# Binding the Mesorhizobium DUF982 protein with a helical minibinder

Target, a DUF982 domain-containing protein from Mesorhizobium: MMDNKPFEKPVVVELGHVGKYREIRSTQETAECLMTVWPLNRGPRHRDALDTCLKVLEGYRSTADARRALVEAAKESDVLVPEERLSDGRLPEDKLPEGKLPQGKLH

Starting minibinder, 85 residues: MSEERRRFVEKVLVFLGKLYEKYGDPDEEDQEEIAEQAEEFIEEEGKKVLDEEEIEHYKRLIRSLIFESDNDLLARLLRYLLENQ

Predicted structure:
């Protein structure tokens, strides 16, 4: 519990349906996503991330380690939303699940 | 993600955690029993909030998790999540 503090910066992933973004903000949330909603094209980075999450929750590793492992798993499964989409201060509509966009098109 | 879906996911994790506690150190036959029970739970609980395609997708994800992961790692991680709700 005490080692479930928020990540310094959230990780944004596209999970499930196209356009469904998720901000992952903690080690516990990372573990939940990895176990229940992670895509089937997973590999060794997925297992490494689960292991790291356990070690962080047990107090042996830092939340930064969990965040890093999550990013690698997301890259492996091609669900990571690149930071470059966020460099302009615009968010990839991660607060609008179901793919709706209130202010117009992404293009 | 809706609050309903979040609750569903939490219920699945709780159920799976209880299964791993029950089986302890599952062998390959036990893993199949765990998968079958988890899939049945997902169908029963999932039909309240998900359509049939999503339910089948969750079943595939859970089966992949059970057979592609280290049982000890899963059991310990699930136990931790259960204790912290």
């Amino acid at each position: 519990m005490m080692d479930n503090k928020p990540f310094e910066k959230p990780v944004v992933v596209e999970l499930g349906h196209v356009g469904k973004y998720r901000e992952i903000r903690s080690t516990q949330e990372t573990a939940e996503c990895l176990m229940t909603v992670w895509p089937l094209n997973r590999g060794p980075r997925h297992r490494d991330a689960l292991d790291t999450c356990l070690k962080v929750l047990e107090g042996y590793r830092s939340t930064a380690d969990a965040r890093r492992a999550l990013v690698e798993a997301a890259k492996e499964s091609d669900v990571l939303v690149p930071e470059e989409r966020l460099s302009d201060g615009r968010l990839p509509e991660d607060k609008l699940p179901e793919g709706k966009l209130p202010q117009g098109k992404l293009h | 993600m809706s609050e309903e879906r979040r609750r569903f996911v939490e219920k699945v994790l709780v159920f799976l955690g209880k299964l791993y506690e029950k089986y302890g150190d599952p062998d390959e036959e036990d893993q199949e029993e765990i998968a079958e029970q988890a899939e049945e739970f997902i169908e029963e609980e999932g039909k309240k909030v998900l359509d049939e395609e999503e339910i089948e997708h969750y079943k595939r994800l859970i089966r992949s998790l059970i057979f592609e992961s280290d049982n000890d790692l899963l059991a310990r991680l699930l136990r931790y999540l259960l204790e912290n709700q």

The target's site has a largely nonpolar helical surface formed by A31, M35, T36, V37, L50, L54 and L57. Beside it runs a loop carrying W38, P39, L40 and R42, and charged residues include K20, R22, E32, R47 and E58. Binder helices 1, 3 and 4 face this site.

All structures and binding effects described here are computed predictions, not experimental results. Each mutant is compared with the template, the best design up to that point.

## 1. M1Y and L77G

Binder M1 grazes target R22, while L77 in helix 4 rests against target A31, M35, L50 and L54. Changing both brings a large predicted loss, and the mutant cannot be placed reliably. Glycine removes a nonpolar side chain and tends to weaken helices, making L77G the likelier cause, though this mutant does not separate the changes.

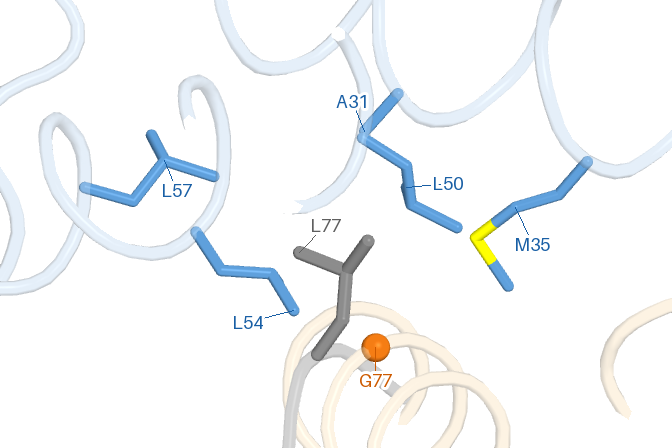
L77G beside target A31, M35, L50, L54 and L57, with the old side chain gray, the new one orange and target residues blue. In every panel, a dashed line is a polar contact in that particular model; only those that persist from model to model count as bonds in the text.

## 2. D70A

D70, in a binder loop, makes only glancing contact with target R47. Predicted affinity falls sharply with alanine, and no dependable binding geometry emerges. So light a contact hardly explains the result; aspartate may shape the loop or offer a favorable charge near the arginine.

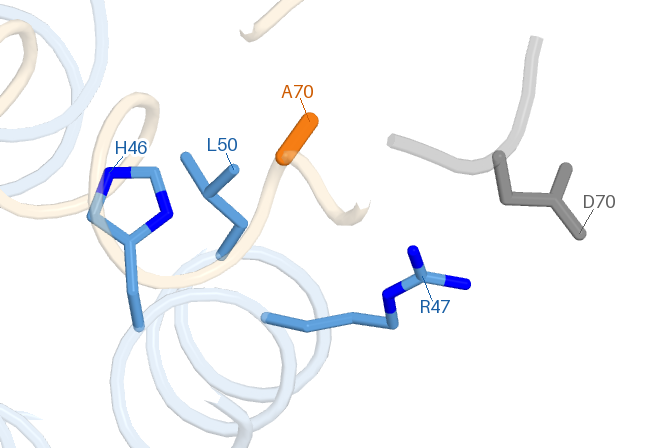
D70A, laid onto the template's pose, near target H46, R47 and L50.

## 3. R76M

In binder helix 4, R76 lies against target L54 and forms a salt bridge with E58. Methionine is predicted to diminish binding. The mutant's placement is uncertain, but a neutral side chain cannot pair with E58, which plausibly accounts for the loss.

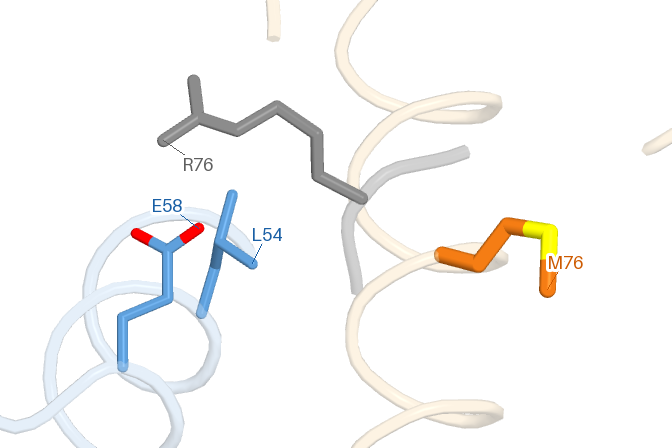
R76M with target L54 and E58.

## 4. E68H

Binder E68, in helix 3, brushes target R42 and R47. The histidine mutant is about level in the prediction and is not kept. H68 stays just within reach of R47, suggesting that the negative charge adds little here.

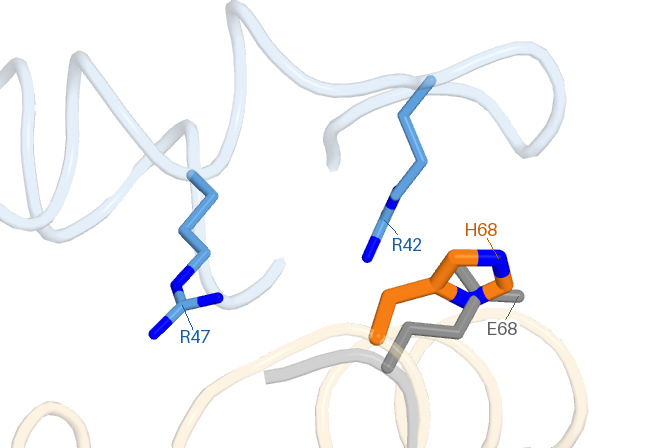
E68H with target R42 and R47.

## 5. L61S

L61 in binder helix 3 sits against target V37, P39 and L40. Serine produces a large predicted gain, and this mutant becomes the template.

S61 hydrogen-bonds to the target backbone at T36 and W38, and engages R42 through both its side chain and its backbone. Elsewhere, binder E53 meets target H17, binder H57 bonds to the backbone of target V37, and binder Y58 settles on target T36. A small hydroxyl-bearing residue probably lets the helix approach polar groups that leucine can cover but cannot satisfy.

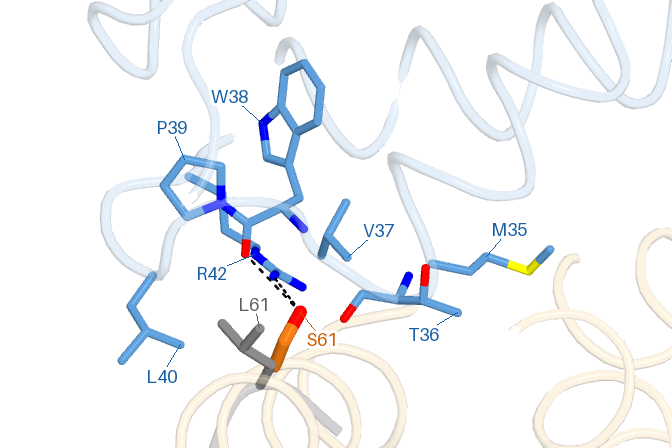
L61S beside target M35 through L40 and R42.

## 6. L13F

Binder L13, in helix 1, contacts target E32, M35 and T36. With phenylalanine, the design comes out behind in the prediction. F13 keeps the same partners, but binder E53 and I62 lose their packing against target H17 and T36, respectively. Although other contacts form, the larger ring may disturb how the helices sit.

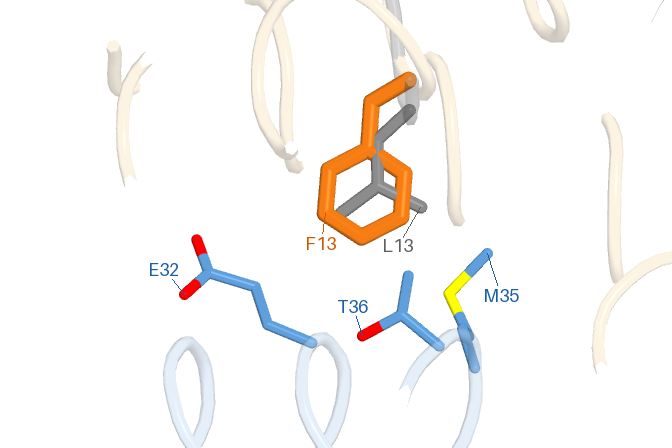
L13F with target E32, M35 and T36.

## 7. L65K

L65 of binder helix 3 leans on target M35. The lysine mutant is far inferior by the score and has no trustworthy bound arrangement. The likely cost is that of putting a charge where a nonpolar side chain covers methionine.

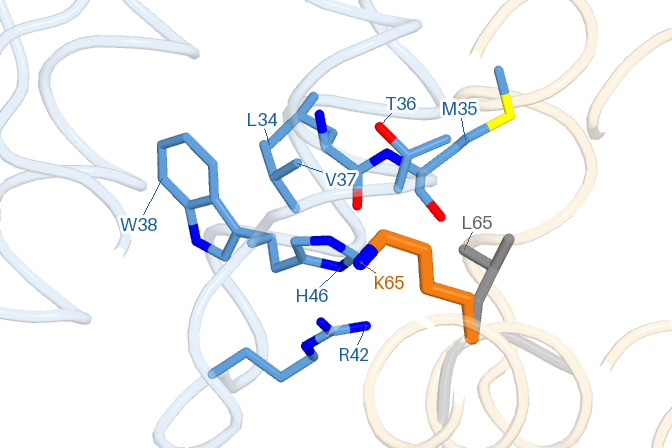
L65K, superimposed on the template's pose, near target L34 through W38, R42 and H46.

## 8. E10R

Binder E10, in helix 1, has no persistent partner on the target. Reversing its charge is predicted to boost binding, and E10R is carried forward.

R10 also lacks a lasting contact in this mutant. Binder R6 comes near the like-charged target R22, and binder E53 leaves target H17, so the contacts do not explain the gain. Longer-range attraction to target E32 is one possibility.

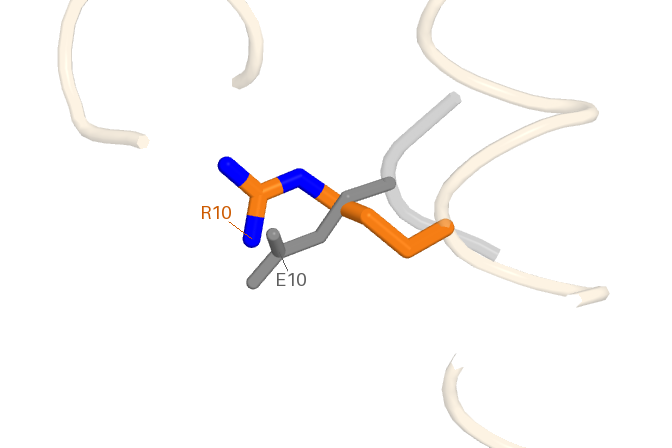
E10R, with no target residue near enough to be drawn.

## 9. S69T

The binder loop residue S69 lightly touches target L50. Threonine leaves predicted affinity essentially unchanged, and the template keeps serine. T69 makes the same marginal contact, so its extra methyl group apparently finds little to do.

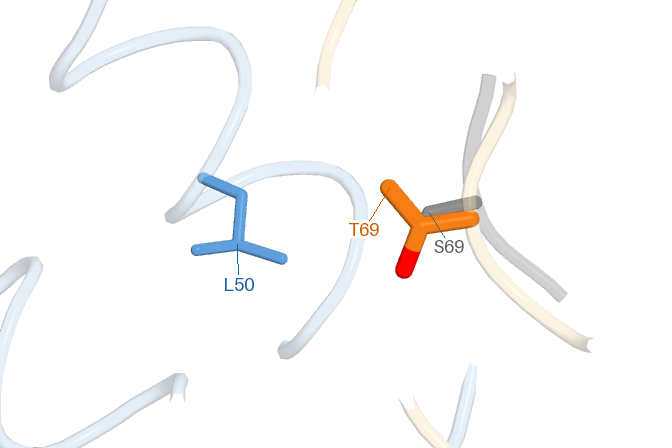
S69T with target L50.

## 10. H57N

In this template, H57 of binder helix 3 hydrogen-bonds to the backbone of target W38 and rests on P39. Asparagine gives neither a clear predicted gain nor a loss and is not adopted. N57 has no regular target contact, but binder S61 picks up a bond to the W38 backbone, which may compensate.

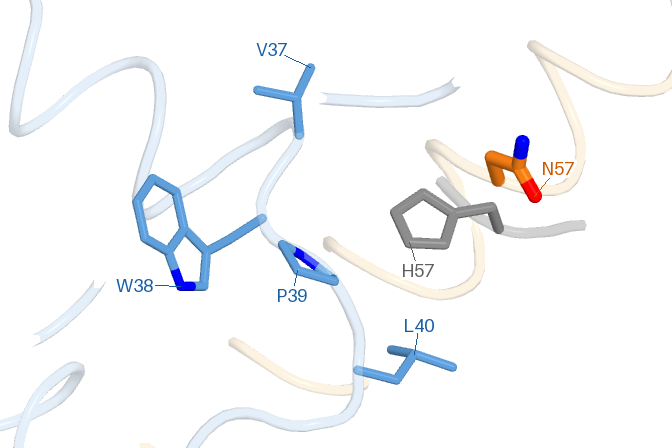
H57N beside target V37, W38, P39 and L40.

## 11. I62H

Binder I62, also in helix 3, skims target M35 and T36. The histidine mutant comes out far behind in the prediction.

H62 touches the same residues just as lightly, and binder N84 reaches target M2. However, target T36 loses both its packing with binder Y58 and its backbone hydrogen bond with binder S61. The polar ring probably fits poorly here and unsettles its neighbors.

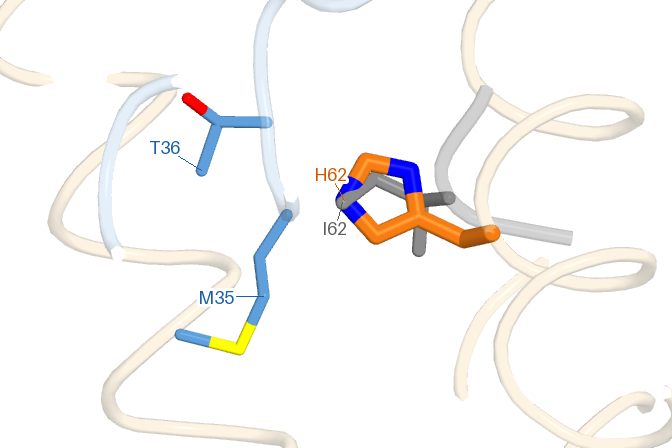
I62H with target M35 and T36.

## 12. E54N

E54 in binder helix 3 makes slight contact with target H17. Predicted binding holds steady with asparagine, and the template stands. N54 grazes target G16 and H17, consistent with a peripheral position that can do without its charge.

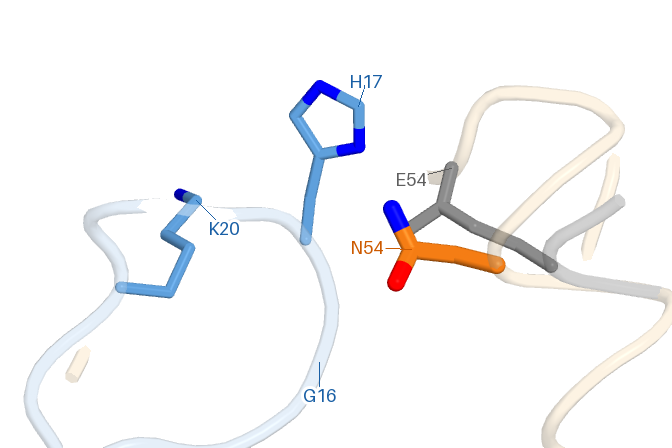
E54N near target G16, H17 and K20.

## 13. R6Y

Binder R6, in helix 1, sits close to another positive charge, target R22. Predicted affinity falls when tyrosine replaces it. Y6 finds no consistent target partner. Removing a repulsion would be expected to help, so the contacts leave this loss unexplained.

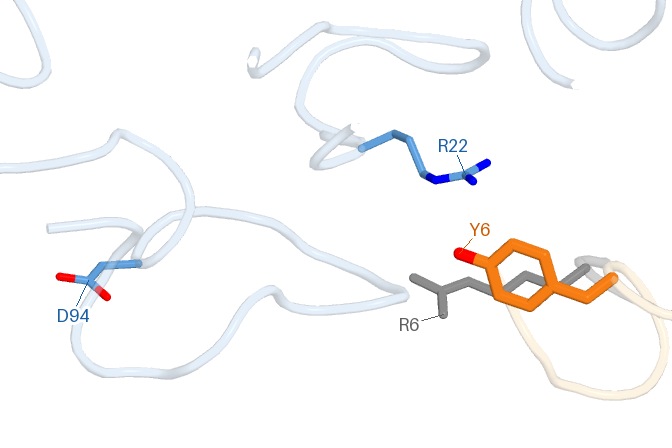
R6Y with target R22 and D94.

## 14. L65R

Here arginine replaces binder L65, the leucine that covers target M35. The result is a large predicted loss.

R65 lies against target H46 and close to the positive R42. Target R42 gives up its hydrogen bond with binder S61 and engages binder S64 and E68, while binder L78 comes off target M35. As with lysine, a positive side chain seems unable to replace nonpolar packing, and repulsion from R42 may add to the cost.

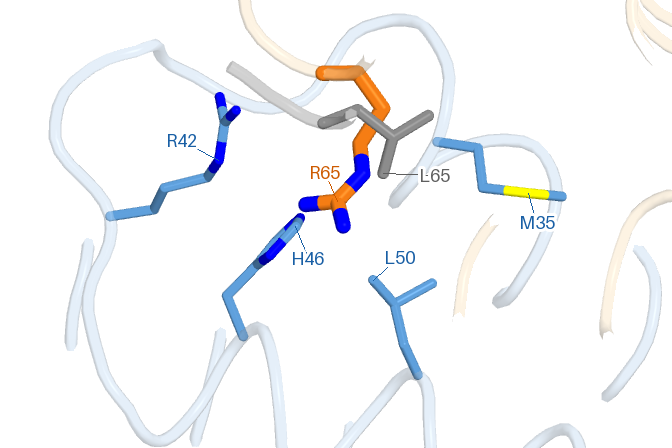
L65R among target M35, R42, H46 and L50.

## 15. M1Y

The binder's terminal M1 now rests against target R22. Tyrosine alone makes no appreciable difference to the prediction and is not retained. Y1 keeps the contact and adds a hydrogen bond to R22, and binder S61 bonds to the backbone of target M35. Although the template differs, this tolerance points to L77G as the source of the loss in mutant 1.

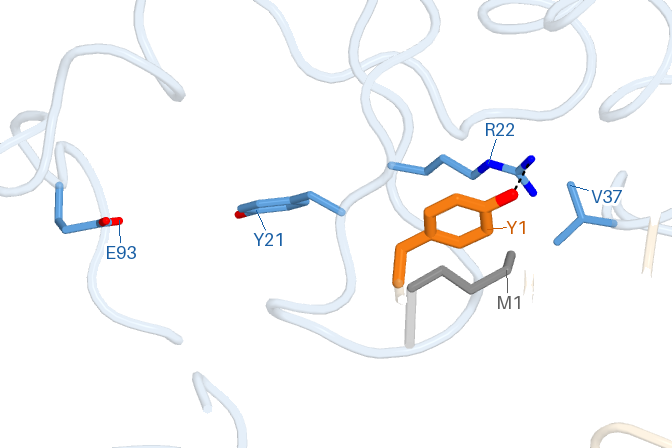
M1Y near target Y21, R22, V37 and E93.

## 16. S61Q and R76K

Binder S61 hydrogen-bonds to target R42 and the T36 backbone, while binder R76 contacts target L54 and pairs with E58. Together, the changes are predicted to diminish binding.

Q61 presses against target T36 and bonds to R42 and the W38 backbone, but its own backbone no longer engages R42. K76 keeps the L54 contact without the salt bridge. Glutamine's bulk, lysine's shorter reach or both could be responsible.

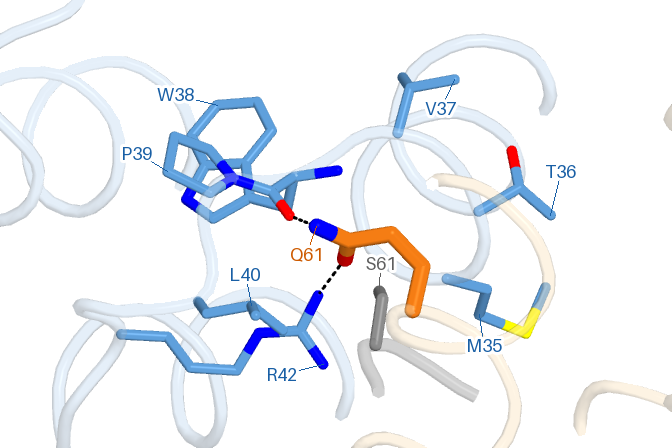
S61Q beside target M35 through L40 and R42.

## 17. R5E and S69T

Binder R5, in helix 1, has no stable target contact in this template, and binder S69 just reaches target L50. Predicted affinity rises, and both changes enter the template.

E5 forms salt bridges with target K20 and R22, while T69 remains marginal. Binder S61 gains a bond to the backbone of target W38, and binder R6 no longer crowds target R22. Because S69T alone is neutral on the same template, the gain probably comes from matching an acidic side chain to the target's basic strand residues.

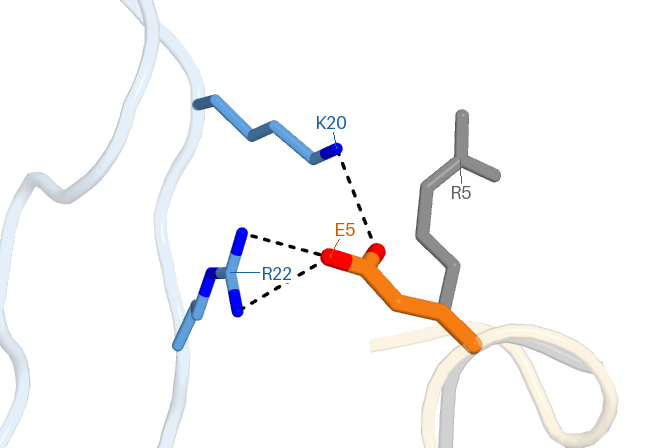
R5E with target K20 and R22, the earlier binder laid onto the mutant's pose.

## 18. H57W and S61I

Binder H57 touches target V37 and bonds to its backbone; binder S61 bonds to target R42 and the backbone of T36 and W38. The double mutant is inferior by the score and is set aside.

W57 lies against target H17 and V37, and I61 against T36, P39 and L40. The binder shifts: its L77 reaches target C53, but its M1, Y58 and Y80 lose interactions with target R22, T36 and the L57 backbone, respectively. Trading hydrogen bonds for nonpolar bulk is a plausible cause, in keeping with leucine's showing at position 61, though neither change is isolated.

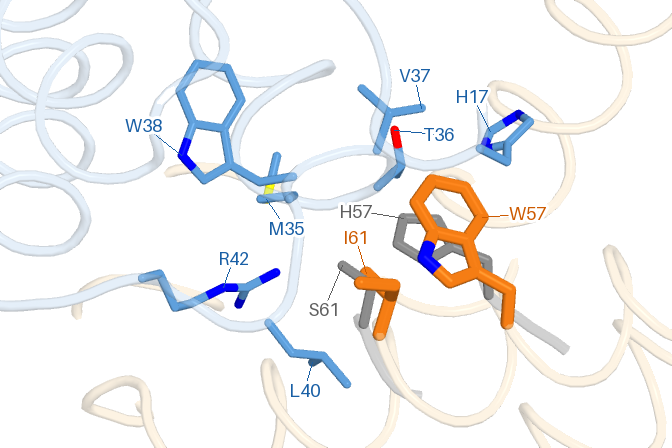
H57W and S61I near target H17, M35 through W38, L40 and R42.

## The resulting design and what the site favors

Mutant 17 is the best design overall. It carries R5E, E10R, L61S and S69T, comes out far ahead of the start in the prediction, and has a confidently modelled interface.

Final sequence: MSEEERRFVRKVLVFLGKLYEKYGDPDEEDQEEIAEQAEEFIEEEGKKVLDEEEIEHYKRSIRSLIFETDNDLLARLLRYLLENQ

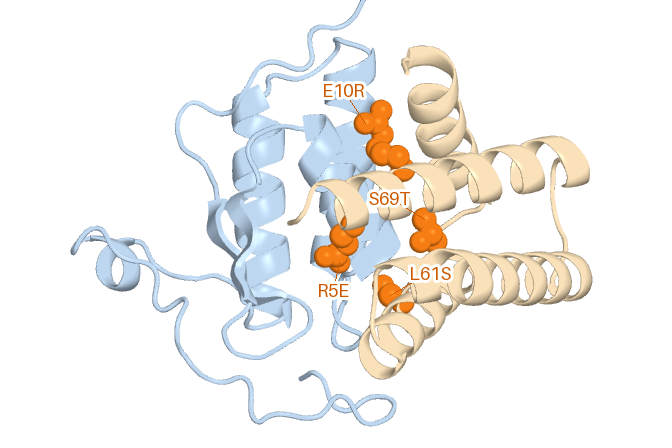
The whole final complex, with the target pale blue, the binder pale orange and side chains that differ from the start as orange spheres.

The predictions favor an aliphatic core, with binder L13, L65, L77, L78 and L81 around target M35, binder I62 on target T36, and binder L73 and L77 over target L50 and L54. Next to that core, they prefer small, polar serine at binder position 61, where it can bond to the target backbone and R42.

Around the edge they favor complementary charges: binder E5 facing target K20 and R22, binder R76 facing target E58, and binder R10, which pairs with target E32 in the final model. Binder D70 and R6 also appear worth keeping, for reasons the contacts leave open, whereas positions 1, 54, 57, 68 and 69 tolerate the single changes tried.

The predictions argue against a positive charge at binder position 65, histidine at 62, phenylalanine at 13, methionine at 76, nonpolar bulk at 61 and, probably, removing the side chain at 77.